Mutating a minibinder against a bacterial YCII-related domain-containing protein

Target sequence: MAYVYLMDNKKALNLETVKKHVQYLKKLDDLGKLVLCGPFTDYDGGMVILECKNIEEARAIAESDPFIKEGYKTFELRTLGIANKENNYGL

Starting binder, 94 residues: DEELDDLFEFFMDERSRDHILYFIAIYGNEEVARYILAAERALDRGDERAVYRALSRMLDFARSSGLERLLRDLERLLRFLRGGSESFSDFFFF

A model of the two together, with the target as the first chain:
Amino acid sequence: MAYVYLMDNKKALNLETVKKHVQYLKKLDDLGKLVLCGPFTDYDGGMVILECKNIEEARAIAESDPFIKEGYKTFELRTLGIANKENNYGL
Amino acid sequence: DEELDDLFEFFMDERSRDHILYFIAIYGNEEVARYILAAERALDRGDERAVYRALSRMLDFARSSGLERLLRDLERLLRFLRGGSESFSDFFFF
């Protein structure tokens, strides 16, 4: 089970906040909790895909992201069932 | 200077500016970051000429300092932003 926080733009970013966000992502990666992340290139916002214990941890992680904590982005949380070659795409 | 004009155009657009900010943040060069901070301050006060000058000085610094990887990857970024065929993963490093 993976958890996704989808971010939407609220106010314009700046370099200092982007630096904080990048450091936060590196911390998540060091903890083994970051699966994939990035900005959307053809739409506003971006997403972070997490591997963590449960939805409560995922929400705490999203709320601690400097982008969200400091009010630059809002987020929606989704629970994602993983479908890939290893599990025959869910069957 | 075609590269400078593209950089300026994309910096003035909020969405493409985010990609530039991520690029600069990942590369971590303090002097390059200072020029971007100056461009941000100019943008906040609506001074487009000062934005252009700050970006020009950043490119001049990178060129005179031999930051070849930064310049090469910036060119790839600008080509991507123009609507090139580069895949997303080929460009972004996290």

The binder's second and third helices gathered around target Leu13, Asn14 and Leu15. Its second helix and C-terminal region also reached target Pro39 and Thr41, while binder Arg15 formed a salt bridge with target Asp44. All structures and outcomes here were computed, and none was checked by experiment. Every mutation was in the binder, and each design was compared with its parent, the best design up to that point.

With I24Y and A25F, recognition of the target was predicted to deteriorate sharply. Binder Ile24 had rested on target Leu15, and Ala25 on target Lys19. The variant had no reliable pose, perhaps because two aromatic rings crowded this part of the interface.

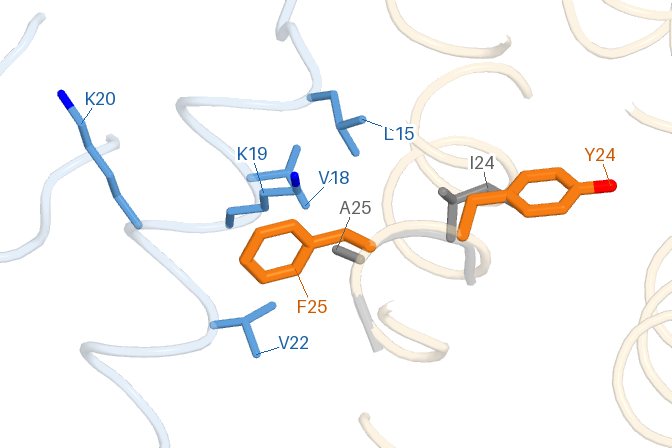
I24Y and A25F laid onto the parent's pose near target Leu15 and Lys19, with old side chains gray, new ones orange and target residues blue. Dashes in these pictures mark polar contacts in a single prediction; the discussion ignores those that don't recur across predictions.

The E14K and R15L mutations severely compromised predicted affinity. Binder Glu14 had touched target Ala12, while Arg15 had met target Tyr43 and Asp44. No convincing complex emerged. Leucine cannot form a salt bridge, though the charge reversal next door may also have mattered.

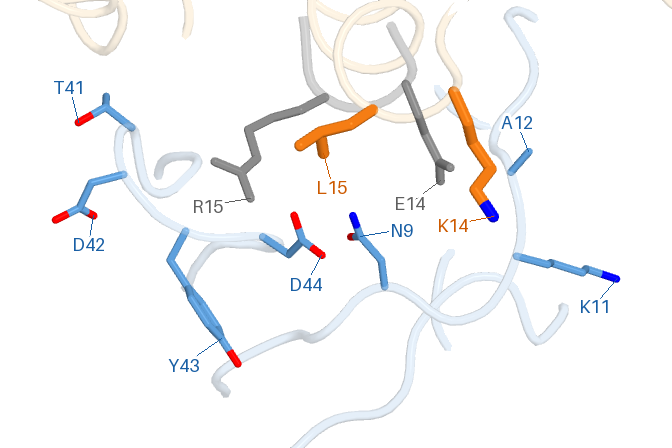
E14K and R15L near target Ala12, Tyr43 and Asp44.

As for A33E and R76K, the binder ended up with better predicted binding. Binder Ala33 had only grazed target Leu15 and Lys19, whereas glutamate lay against both and paired its negative charge with the lysine. Position 76 made no lasting contact either way, so Glu33 was the likelier contributor, although it was not tested alone. Both mutations were carried forward.

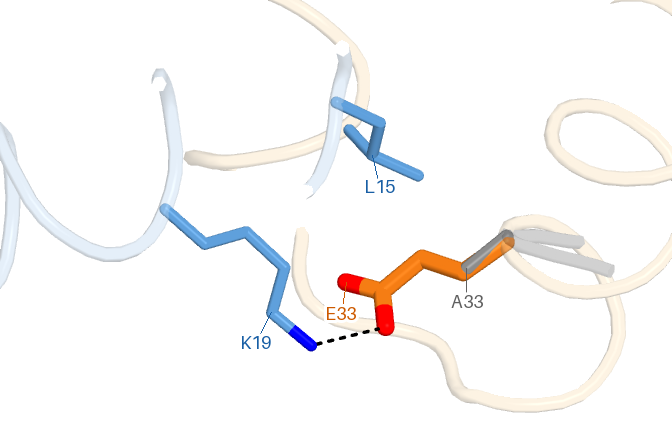
A33E beside target Leu15 and Lys19.

In this new parent, E14K and E33F greatly reduced predicted binding. The pose became uncertain. Phenylalanine could not keep the salt bridge to target Lys19, and binder Lys14 may have been repelled by nearby target Lys11.

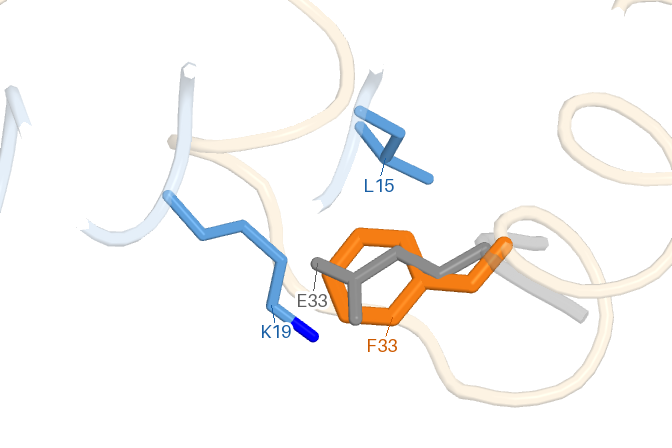
E33F beside target Leu15 and Lys19.

The binder with L37Q and E40Y was predicted to underperform the parent by a wide margin. Both original residues had touched target Leu15, and binder Glu40 had also hydrogen-bonded to its backbone. No dependable pose remained, plausibly because a hydrophobic contact and a backbone anchor were disturbed together.

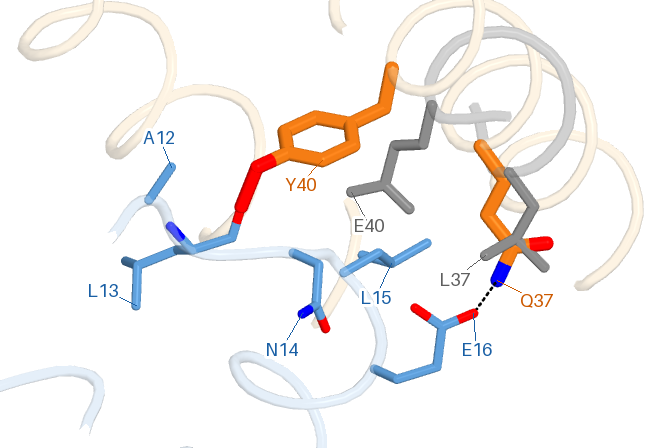
L37Q and E40Y near target Asn14 and Leu15.

Given E33W and F80H, modelled recognition deteriorated. Binder Trp33 still lay against target Leu15 and Lys19 but lacked the salt bridge. His80 only brushed target Thr41, where phenylalanine had packed, and binder Ile24 lost target Leu15. Bulk at 33 apparently did not make up for these losses.

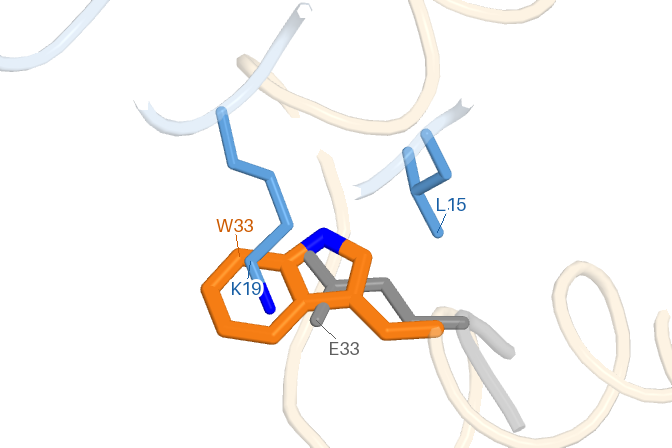
E33W beside target Leu15 and Lys19.

The A25S and F80L mutations compromised predicted affinity. Binder Ser25 kept alanine's contact with target Lys19, but Leu80 no longer held target Thr41. That suggested the ring's reach was useful, though a cost from the more polar serine remained possible.

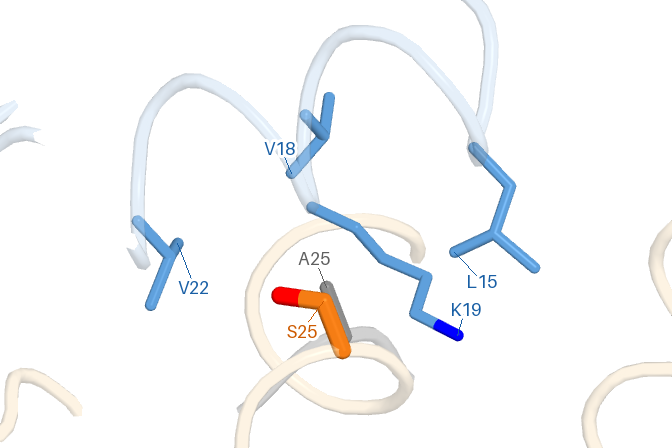
A25S near target Val18 and Lys19.

With R15Q and E33I, the binder ended up binding far worse in the model. These neutral replacements removed the charges that had paired with target Asp44 and Lys19, which may explain why the binder could not be placed with confidence.

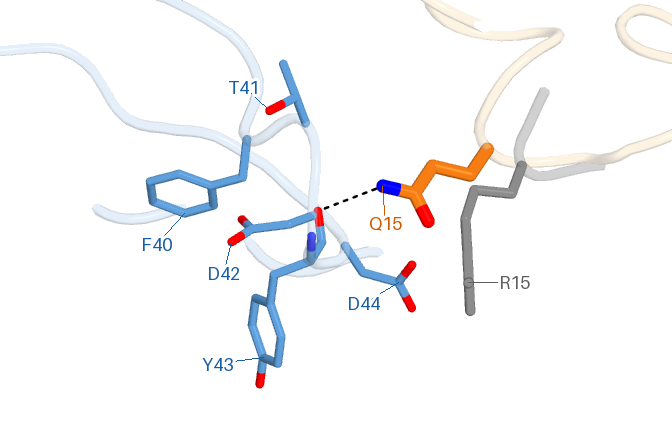
R15Q near target Tyr43 and Asp44.

In this binder, E14A and D18E did not appreciably alter predicted binding. Binder Ala14 gave up target Ala12. The longer Glu18 kept target Leu13 and added a hydrogen bond to target Asn9 and a salt bridge to target Lys73. Gains and losses may have cancelled, and the parent was retained.

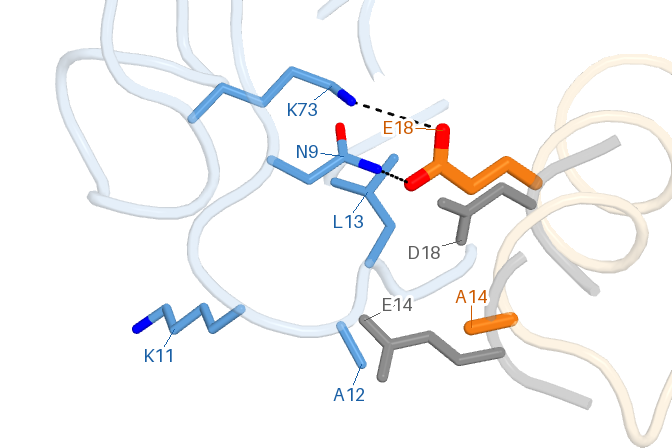
E14A and D18E near target Asn9, Ala12, Leu13 and Lys73.

The binder with H19F and F88Y was predicted to outbind the parent. Binder His19 had only skimmed target Phe40 and Thr41, while phenylalanine settled on target Pro39 and Thr41. Tyr88 kept target Thr41 and added Pro39. Aromatic faces stack well on proline, which may explain the joint gain. This design became the parent.

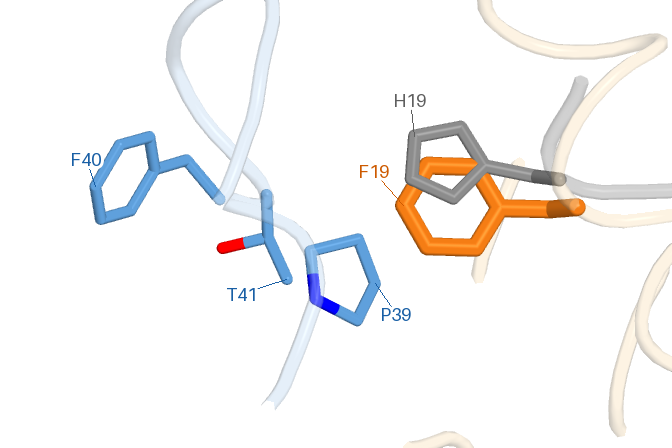
H19F beside target Pro39, Phe40 and Thr41.

Once R15I and F19S were made, predicted recognition deteriorated steeply. Binder Ile15 touched target Asp42 and Tyr43 but could not bridge to Asp44. The small Ser19 hardly reached target Pro39 and Thr41, so both charge pairing and packing had suffered.

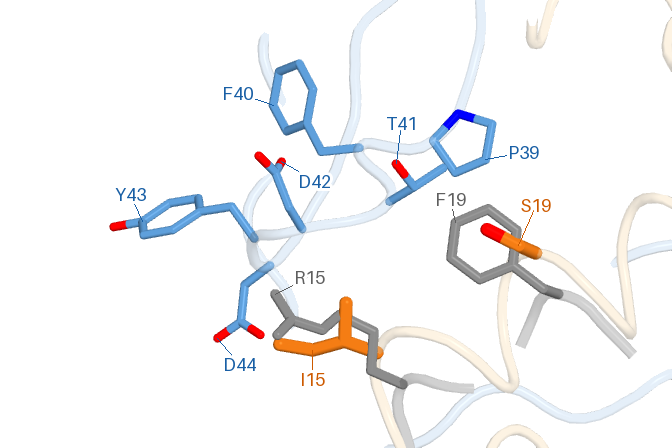
R15I and F19S near target Pro39, Thr41, Asp42, Tyr43 and Asp44.

The F19V and I36Y mutations heavily compromised computed affinity. Binder Val19 kept target Thr41 but lost Pro39, and Tyr36 lost isoleucine's hold on target Leu15. Binder residues 14, 18 and 24 also shed contacts, suggesting a wider disturbance of the fit.

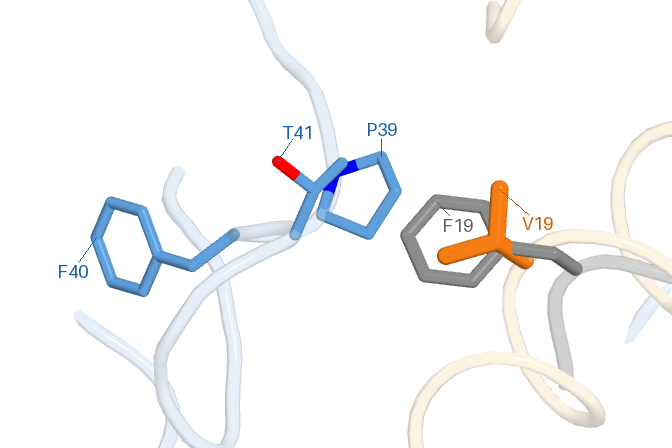
F19V beside target Pro39 and Thr41.

As for F19V with Y88W, predicted binding ended up worse. This time binder Val19 had no persistent contact, and Trp88 touched target Pro39 but not Thr41. A larger ring at 88 did not appear to replace the one removed at 19.

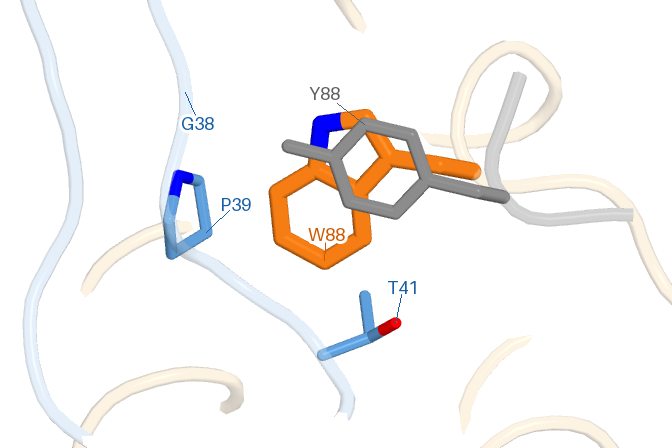
Y88W near target Gly38, Pro39 and Thr41.

Here, E33L and Y88D reduced predicted binding drastically, leaving no trustworthy pose. Leucine had no charge to offer target Lys19, and aspartate put a small charged group where a ring had covered target Pro39 and Thr41. Either could have been responsible.

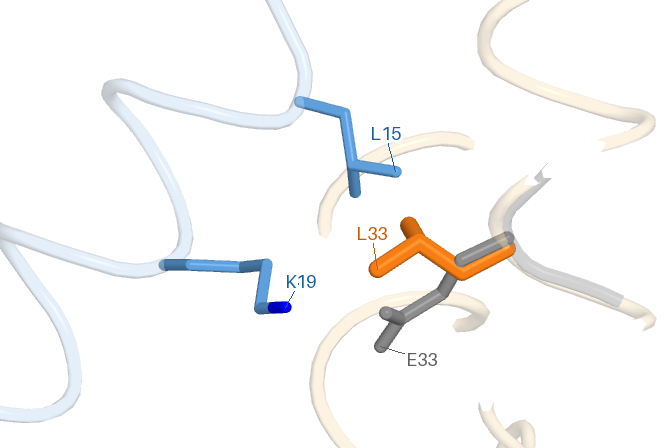
E33L laid onto the parent's pose beside target Leu15 and Lys19.

The binder with E40F and F94H underperformed the parent in the prediction. Binder Phe40 lost target Asn14 and Leu15, including the backbone hydrogen bond, and His94 lost target Leu25. Binder Arg17 found the backbone of target Leu13, but the salt bridge from binder Arg15 disappeared, hinting at a shifted pose.

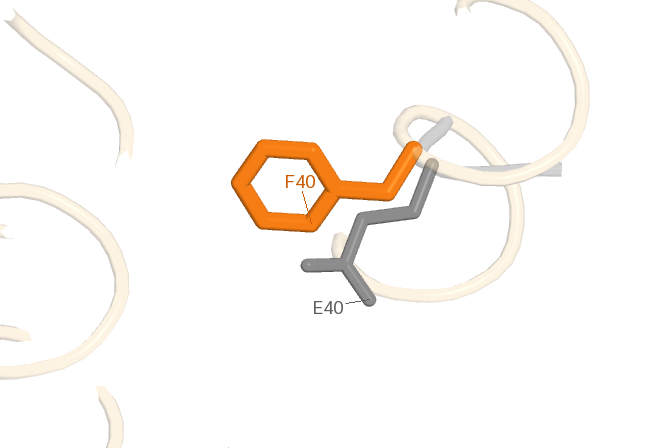
E40F, with the parent laid onto the variant's pose.

With I26A and G28E in place, predicted recognition improved. Binder position 26 had no stable contact in either this design or its parent, but Glu28 formed a salt bridge from its loop to target Lys26, where glycine had offered nothing. Binder Tyr22 gained target Leu13 and Phe94 gained target Gly38 and Pro39, while Ala25 lost target Lys19. The new charge pair probably helped, though the smaller Ala26 may also have eased the fit. Both mutations were kept.

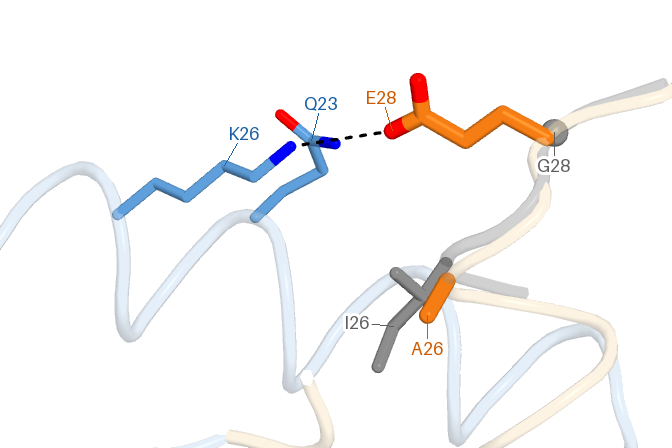
I26A and G28E near target Gln23 and Lys26.

The R15N and F19P mutations severely compromised expected affinity. Neither new residue stayed in touch with the target, so the bridge to target Asp44 and this position's packing on target Pro39 and Thr41 were gone. Proline may also have distorted the second helix.

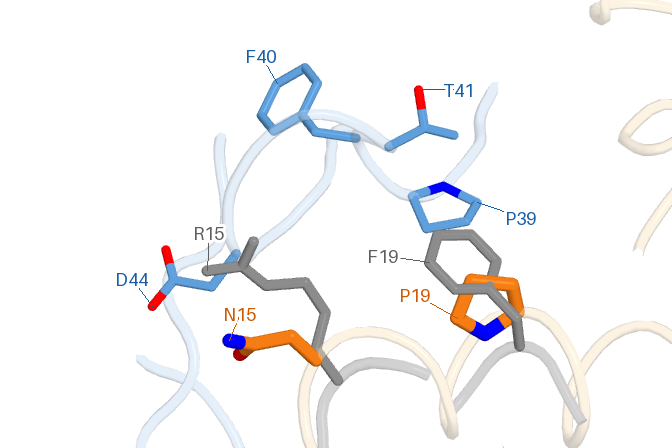
R15N and F19P near target Pro39, Thr41 and Asp44.

As for L37S and E40K, the binder was left with weaker predicted binding. Binder Ser37 traded packing on target Leu15 for a hydrogen bond to target Glu16. Lys40, unable to accept a backbone hydrogen bond with its side chain, only grazed target Leu13. The new polar contact seemed poor compensation.

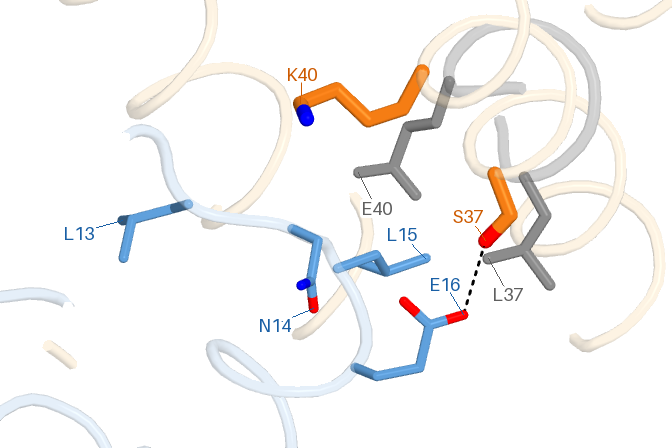
L37S and E40K near target Leu13, Leu15 and Glu16.

The best design overall carried H19F, I26A, G28E, A33E, R76K and F88Y. It had a confidently modelled interface and was predicted to bind far better than the starting binder.

Final sequence: DEELDDLFEFFMDERSRDFILYFIAAYENEEVERYILAAERALDRGDERAVYRALSRMLDFARSSGLERLLRDLEKLLRFLRGGSESYSDFFFF

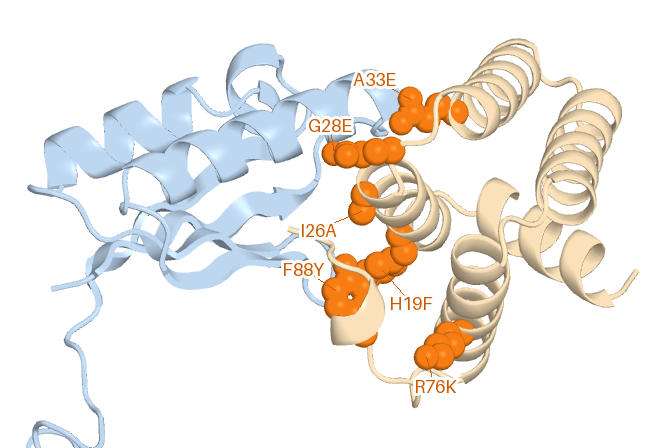
The whole final complex, with the target pale blue, the binder pale orange and side chains that differ from the start as orange spheres.

The predictions favored hydrophobic cover on two patches of this target. Around target Leu15, that meant binder Leu21, Ile24, Ile36 and Leu37, with Glu40 hydrogen-bonding to the backbone. Around target Pro39 and Thr41, it meant aromatic rings at binder 19, 22, 80, 88 and 94. They also favored three charge pairs: binder Arg15 with target Asp44, binder Glu28 with target Lys26, and binder Glu33 with target Lys19.

The changes to avoid, by the same predictions, were removing the charge at binder 15 or 33, replacing Glu40, shrinking the ring at 19 or 80, and putting tyrosine or polar side chains in place of the aliphatic ones around target Leu15. Because mutations always came in pairs, these preferences remained inferences, best supported where several designs agreed.